Interviewer: The target is a bacterial DUF2493 domain-containing protein: MRVFVCGGRGFTDRESLRSALDRIASGARIDVVIHGDAAGADRLAGEWARLSGIRELAFPADWERHGRAAGPIRNRRMLVEGEPDLVVAFPGGRGTANMMRQARAAGVPVLEPITASGETSGR

The starting nanobody, numbered sequentially rather than by an antibody scheme, is: QLQLVESGGGLVQAGGSLRLSCTASGSADRMGWFRQGPGKEREFVAVIFIDSGFTYYVDSVKGRFTISRDNAKNTLYLQMNSLKSEDTAVYYCAAGRRNSGSGGAYWGKGTRVTVSS

Predicted starting complex, target first:
């Protein structure tokens, strides 16, 4: 299973991210962790992958080439080239919202382990 | 080309149950349900990974909805119990295949679920 992780550059809740990814890994083998190579959730996902012995695949945005469009362009590249089976989205801003929107449109399952209220399950 | 045909939508009172069905014309690596409520964007509901049998649910439906499949009929099910007004949506069946995902999932036409209070 190929898991893409996204979330805010200010996301620091390592324990919640670890708990969510550990639960996923207990139910199916994760072959690769995919992320945008940004601060916050992306960095924590990379740390989790390395500690778990799981391969990483990074898709950094090309700000020099695309300017303000770099985030959305990178997000599409991740869907087409990364071929994720699952998106795990942690709290974030417009970039995270864009990723979730693109994933939903592409029919990739999107799991949100943490709600806006900080709970580990949404309602 | 993979075709998906949904059925089982309808009008139901809050607290009631419905079972949605989706028959696929061929194989997939994962199958699932998405829904689009009035004035909302399409959202993920549930998925099953065909080879592992592993399932995921959005938190708002955990304990109430069950995804399953019948391999002999190539049919995906969504059992929806304890329905709430916020579950009102058009429900779409979706199927993903490895190495064909560059164009996205295959989609059904949708089936409408209306939950009245």
């Amino acid at each position: 299973m190929r898991v893409f992780v996204c979330g805010g550059r200010g996301f620091t809740d390592r324990e919640s991210l670890r708990s969510a990814l550990d639960r996923i890994a207990s139910g199916a083998r994760i072959d690769v962790v995919i992320h945008g190579d940004a601060a916050g959730a992306d960095r924590l996902a990379g740390e989790w992958a390395r500690l778990s012995g799981i391969r990483e695949l990074a898709f950094p945005a090309d700000w020099e080439r695309h300017g303000r469009a770099a985030g959305p362009i990178r997000n599409r590249r991740m869907l087409v080239e990364g071929e994720p089976d699952l998106v795990v989205a942690f709290p974030g801003g417009r970039g995270t919202a864009n990723m979730m929107r693109q994933a939903r449109a592409a029919g990739v399952p999107v799991l949100e382990p943490i709600t806006a209220s900080g709970e580990t399950s949404g309602r | 080309q993979l075709q998906l045909v949904e059925s089982g939508g309808g009008l139901v009172q809050a607290g009631g149950s419905l079972r949605l069905s989706c028959t696929a014309s061929g194989s997939a690596d994962r199958m699932g349900w998405f829904r689009q409520g009035p004035g909302k964007e399409r959202e993920f509901v549930a998925v099953i990974f065909i080879d592992s049998g592993f399932t995921y649910y959005v938190d708002s439906v955990k304990g109430r909805f069950t995804i399953s499949r019948d391999n002999a009929k190539n049919t995906l099910y969504l059992q929806m119990n304890s329905l709430k007004s916020e579950d009102t949506a058009v429900y779409y069946c979706a199927a993903g295949r490895r190495n064909s995902g560059s164009g996205g999932a295959y989609w059904g036409k949708g089936t409408r679920v209306t939950v009245s209070s």

Designer: All structures, and all verdicts on whether binding rises, falls or holds, are computed rather than measured.

Interviewer: The first mutant combines F49L in the nanobody's CDR2 loop with G104P and A105G in CDR3. What happens?

Designer: It is predicted to diminish binding sharply. Binder Phe49 lies against target Met1 and Asp85, while leucine keeps only Asp85. Pro104 merely grazes the target, and Gly105 gives up alanine's contact with target Gly107. Binder Arg30 also loses its hold on target Gly107 and Pro109. No single mutation can be blamed, and the starting sequence remains the working design.

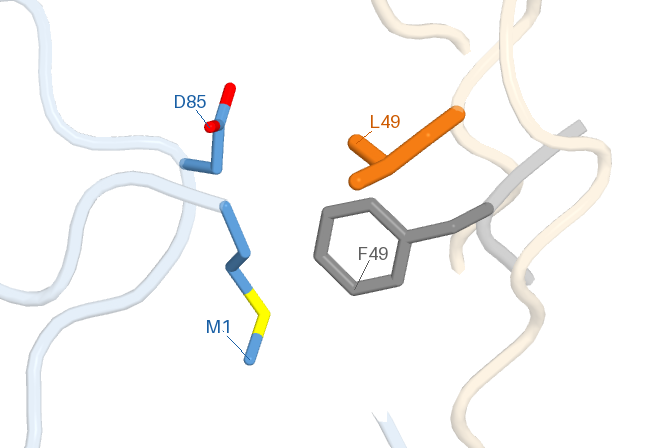
F49L beside target Met1 and Asp85, with the old side chain gray, the new one orange and target residues blue. In every panel, a dashed line is a polar contact in that particular model; a bond that most other predictions lack is treated as absent in the text.

Interviewer: What about D29N, in CDR1?

Designer: That is expected to help, and it joins the working design. The aspartate has no stable partner, whereas asparagine hydrogen bonds to target Asp85. Removing a negative charge near that acidic residue probably contributes too.

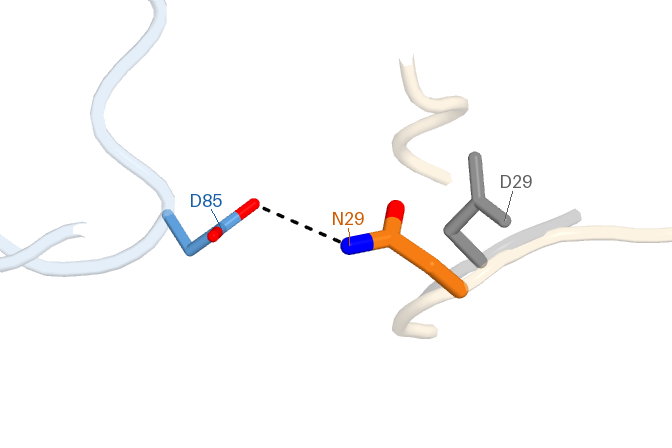
D29N beside target Asp85.

Interviewer: And A105D, in CDR3?

Designer: The predicted effect is strongly negative, so alanine stays. Binder Ala105 rests against target Gly107 and shares a backbone hydrogen bond with target Ala106. With aspartate, the nanobody cannot be placed reliably. A charged group may be hard to accommodate so close to the target's backbone.

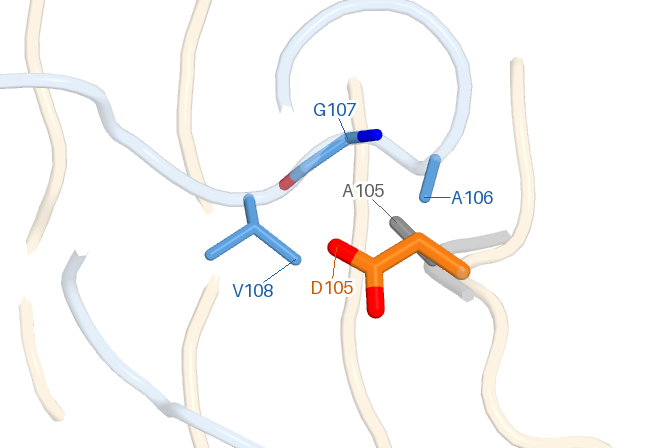
A105D with target Ala106, Gly107 and Val108.

Interviewer: How does F54L, in CDR2, fare?

Designer: The modelled interface improves, and Leu54 is carried forward. Phenylalanine sits against target Gly27 and Ala28, at the end of a helix, and leucine only brushes them, so the local contacts don't explain the gain. Binder Lys62 now meets target Arg123, which suggests that the smaller side chain lets neighboring parts settle differently.

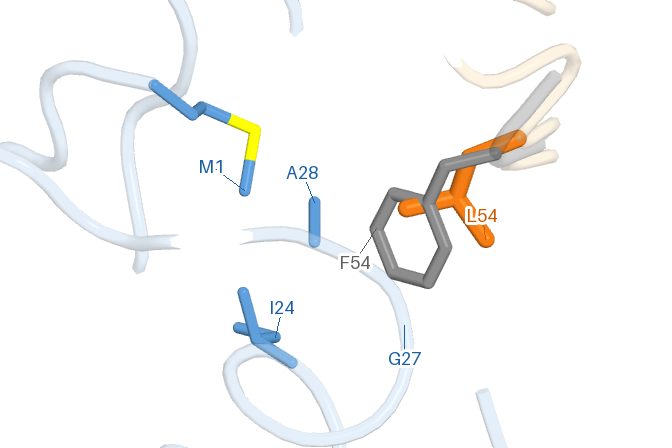
F54L with target Met1, Ile24, Gly27 and Ala28.

Interviewer: What does S102Q do in CDR3?

Designer: Predicted binding is about the same, and serine is retained. A backbone hydrogen bond from binder Ser102 to target Arg76 gives way to a glancing contact, and binder Tyr57 leaves target Arg123. Neither interaction appears essential.

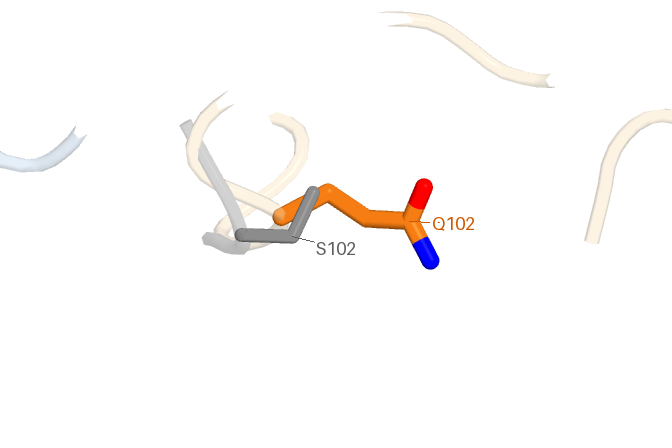
S102Q, with no target residue near enough to be drawn.

Interviewer: And S52Y, in CDR2?

Designer: The predicted effect is neutral, so the working design is unchanged. Serine has no lasting contact, while tyrosine leans on target Ala28 and hydrogen bonds to the backbone of target Met1 and Arg29. However, the bond from binder Asn29 to target Asp85 disappears, as does binder Tyr57's contact. The gains and losses may cancel.

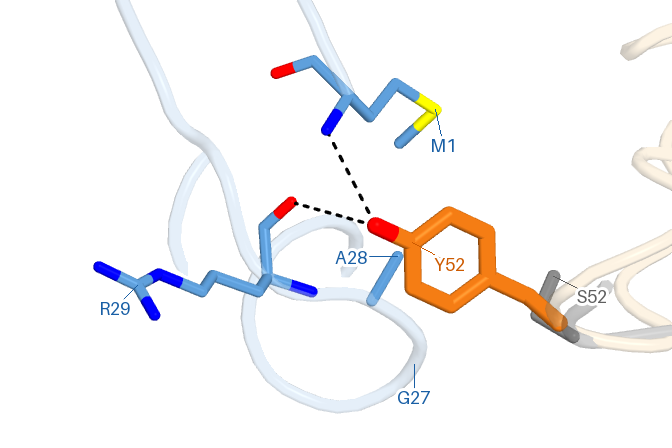
S52Y with target Met1, Gly27, Ala28 and Arg29.

Interviewer: Suppose N29D comes with G101F and G103M in CDR3?

Designer: Together they are expected to hurt badly, and none is kept. The mutant has no dependable bound arrangement. It undoes the helpful mutation at position 29 and adds bulk where binder Gly101 skims target Glu83 and binder Gly103 skims target Leu79, Val80 and Ala106. Charge repulsion, crowding or lost loop flexibility could each contribute.

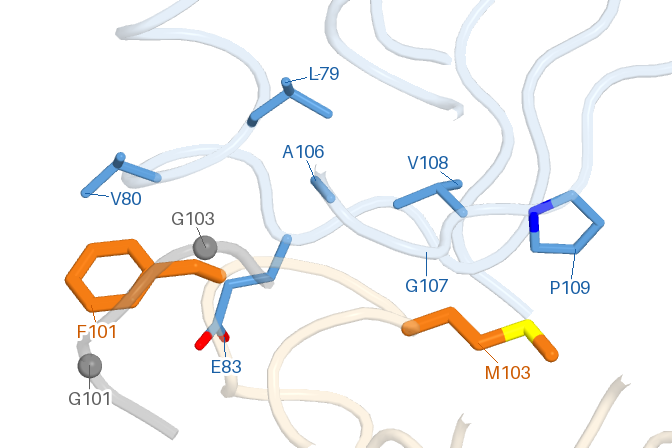
G103M and G101F laid onto the earlier design's pose, near target Leu79, Val80, Glu83 and Ala106.

Interviewer: What about S52A, Y56M just past CDR2, and R98L in CDR3?

Designer: The modelled interface deteriorates greatly, and all three are dropped. Ala52 picks up target Ala28, and Met56 keeps tyrosine's contacts with target Leu86 and Leu111 while adding Ile24. But binder Arg98 forms a salt bridge with target Asp85 and a hydrogen bond to the backbone of target Glu83, and leucine finds no steady partner. That loss is the likeliest cause, though this mutant doesn't isolate it.

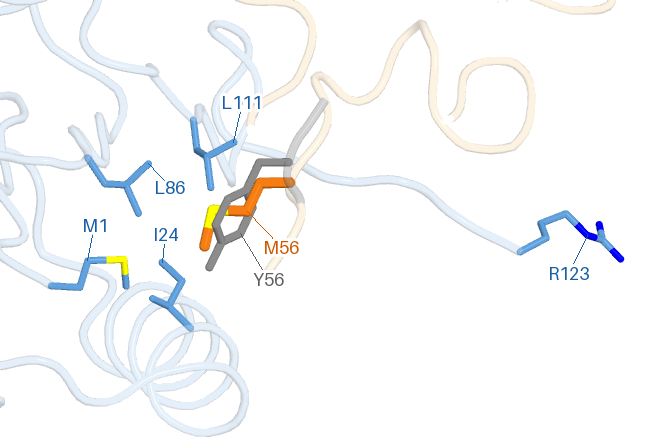
Y56M with target Ile24, Leu86 and Leu111.

Interviewer: What does F49L do alone?

Designer: It is predicted to diminish binding severely, so Phe49 stays. This time leucine holds target Met1 but loses Asp85. Binder Asn29, Arg30 and Phe34 also lose contacts, with target Asp85, Pro109 and Val108 respectively. In both mutants containing it, leucine reaches only part of what the ring covers, so the broad aromatic face probably helps seat the nanobody.

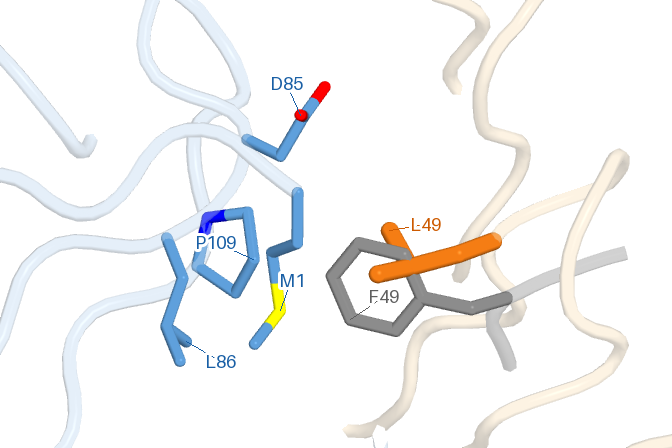
F49L with target Met1, Asp85, Leu86 and Pro109.

Interviewer: How about Y56W?

Designer: The predicted effect is negative, and tyrosine remains. Tryptophan keeps target Leu111 but trades Leu86, on a target strand, for Arg23 and Ile24. Binder Tyr57 also parts from target Arg123. The larger ring may fit this hydrophobic patch less well.

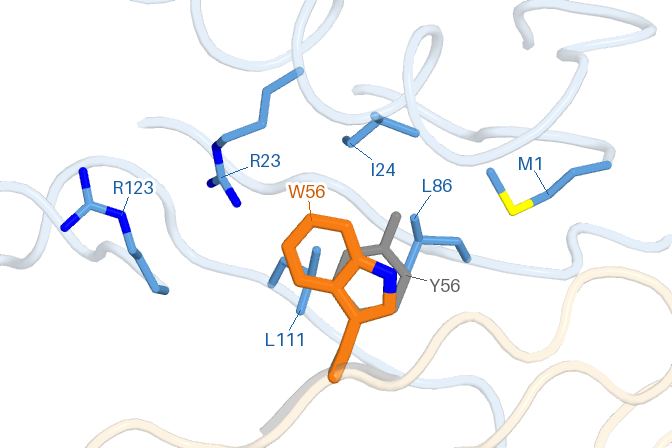
Y56W with target Arg23, Ile24, Leu86 and Leu111.

Interviewer: And R30N, in CDR1?

Designer: That is expected to hurt a great deal, and it is set aside. Binder Arg30 makes a salt bridge to target Asp85, hydrogen bonds to the backbone of target Gly107 and lies along target Pro109. Asparagine scarcely reaches Asp85, and neighboring binder Asn29 loses its bond there. A short, neutral side chain apparently cannot span these partners.

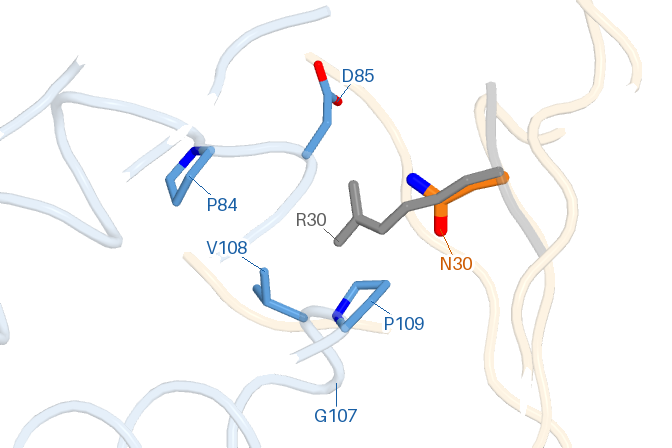
R30N with target Asp85, Gly107 and Pro109.

Interviewer: What happens with V47Y, in the framework just before CDR2?

Designer: The modelled interface deteriorates markedly, so valine stays. Tyrosine keeps valine's contact with target Pro109 and adds a hydrogen bond to the backbone of target Gly107. Yet binder Arg30 comes off Pro109, and binder Phe34 off target Arg104. The added bulk seems to displace its neighbors, costing more than the new bond returns.

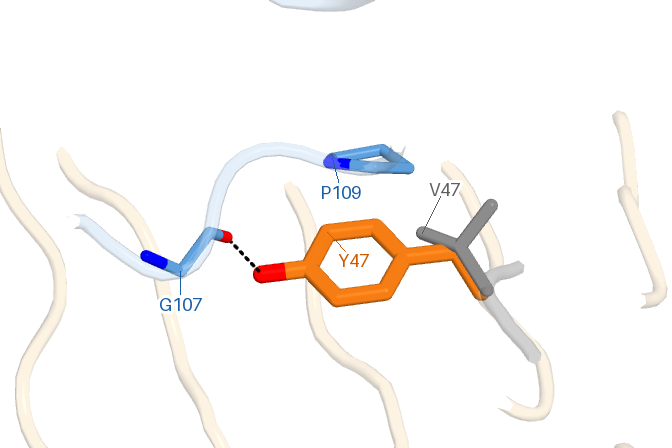
V47Y beside target Gly107 and Pro109.

Interviewer: And R98W?

Designer: Its predicted effect is heavily negative, and arginine is retained. Tryptophan abandons target Glu83 and Asp85 for Gly107, and the nanobody shifts, costing binder Asn29, Arg30 and Phe34 contacts. As with leucine here, the result suggests that this acidic spot favors a positive side chain, even with target Arg2 close by.

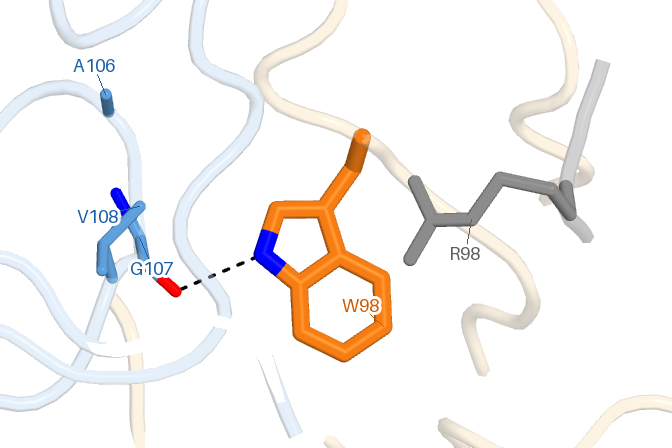
R98W with the old binder laid onto the new pose, near target Ala106, Gly107 and Val108.

Interviewer: What about R30V?

Designer: It is predicted to diminish binding drastically and is discarded. No trustworthy placement emerges, so there are no new contacts to interpret. Valine's short, nonpolar side chain can supply neither arginine's salt bridge to target Asp85 nor its hydrogen bond to target Gly107, which plausibly accounts for the loss.

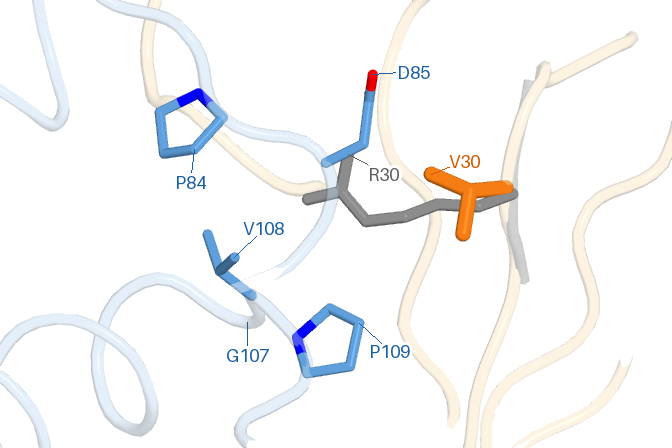
R30V laid onto the earlier design's pose, near target Asp85, Gly107 and Pro109.

Interviewer: How do Y56F, G103R and A105V fare together?

Designer: They are predicted to boost binding, and all three enter the working design. Phe56 keeps target Leu86 and Leu111 and adds Ile24, a nonpolar setting that suits a ring without a hydroxyl. Arg103 forms a salt bridge with target Glu83, where glycine offered only faint contacts nearby. Val105 stays against target Gly107, although backbone hydrogen bonds from binder positions 99 and 105 are lost. The salt bridge is an appealing explanation, but the credit can't be divided.

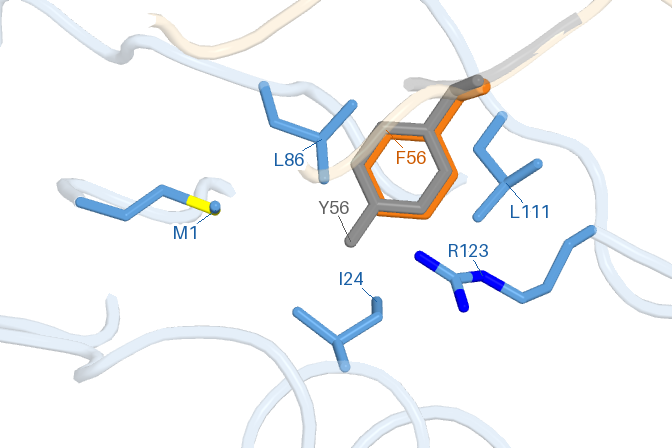
Y56F with target Ile24, Leu86 and Leu111.

Interviewer: What if R30Y is combined with the reversions F56Y and V105A?

Designer: That mutant is expected to hurt and isn't adopted. Tyr30 preserves arginine's packing against target Asp85 and Pro109 and its bond to target Gly107, but lacks the salt bridge. Binder Asn29 loses its bond to Asp85 as well. Tyr56 touches the same residues as phenylalanine, and the backbone bonds from binder positions 99 and 105 return. The missing charge may be responsible, though the reversions could also matter.

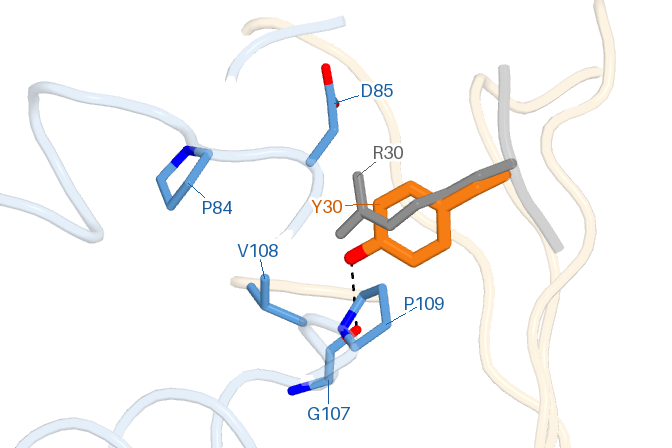
R30Y with target Asp85, Gly107 and Pro109.

Interviewer: And L54F?

Designer: The modelled interface deteriorates, so leucine stays. In the working design, Leu54 nestles against target Gly27 and Arg123. Phenylalanine keeps only Gly27, and binder Lys62 loses a hydrogen bond to the backbone of target Gly122. Both directions of this swap suggest that leucine better accommodates the target's C-terminal tail.

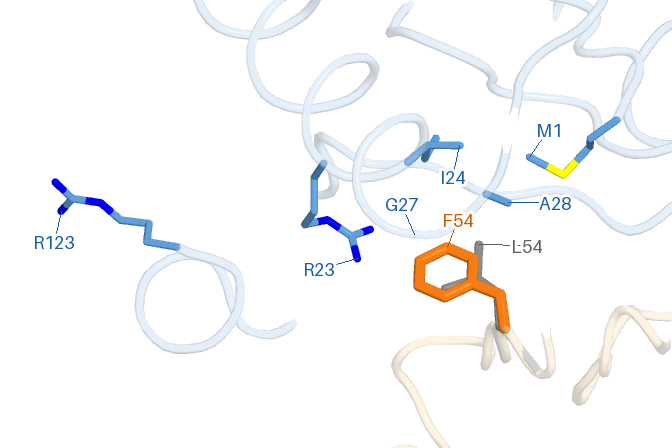
L54F with target Gly27, Ala28 and Arg123.

Interviewer: What does V105H do?

Designer: The predicted effect is negative, and valine is kept. Histidine touches target Ala106 instead of Gly107. Binder Trp107 also gains a contact with Ala106, while binder Ser52 loses target Ala28. Taken with the aspartate result, this points to a preference for a compact, nonpolar side chain.

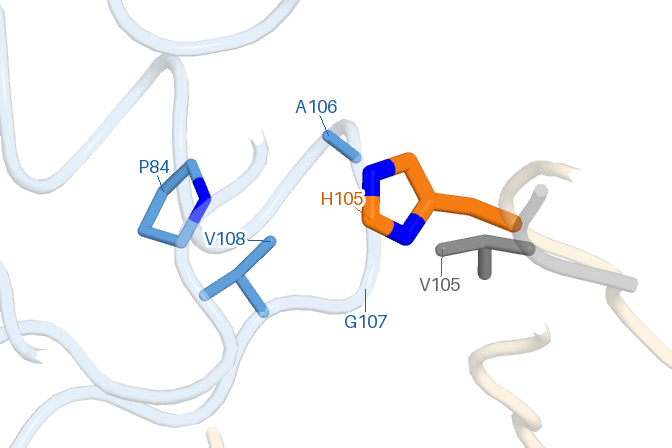
V105H with target Pro84, Ala106, Gly107 and Val108.

Interviewer: Which design comes out best overall?

Designer: The one carrying D29N, F54L, Y56F, G103R and A105V. Its predicted binding is far better than the starting nanobody's, and its interface is modelled with confidence. Its sequence is: QLQLVESGGGLVQAGGSLRLSCTASGSANRMGWFRQGPGKEREFVAVIFIDSGLTFYVDSVKGRFTISRDNAKNTLYLQMNSLKSEDTAVYYCAAGRRNSGSRGVYWGKGTRVTVSS

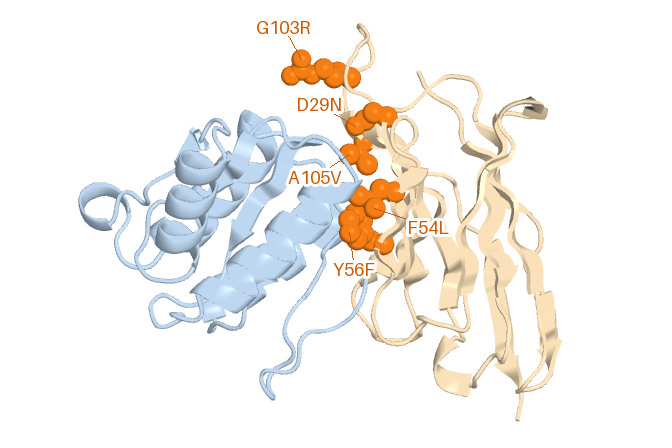
The whole final complex, with the target pale blue, the binder pale orange and side chains that differ from the start as orange spheres.

Interviewer: So what does this target want from a binder?

Designer: The predictions favor positive charges and hydrogen bond donors around target Glu83 and Asp85. Binder Arg30 and Arg98 appear central, supported by a neutral Asn29 and possibly by Arg103, whose contribution is never isolated.

Around that polar core, they favor nonpolar side chains of particular sizes. Binder position 49 suits phenylalanine, spanning target Met1 and Asp85. Position 56 suits a single aromatic ring against target Ile24, Leu86 and Leu111, and position 54 suits leucine near the target's tail. Valine at binder position 47 and valine or alanine at 105 fit along the target's Gly107 to Pro109 loop, which binder Phe34, Phe44 and Trp107 also cover.

The predictions disfavor aspartate at binder position 29 or 105, replacing Arg30 or Arg98, shrinking Phe49, and adding bulk at 47, 54, 56 or 105. A new contact is not expected to pay off when it dislodges the binder residues that hold target Asp85 and Pro109.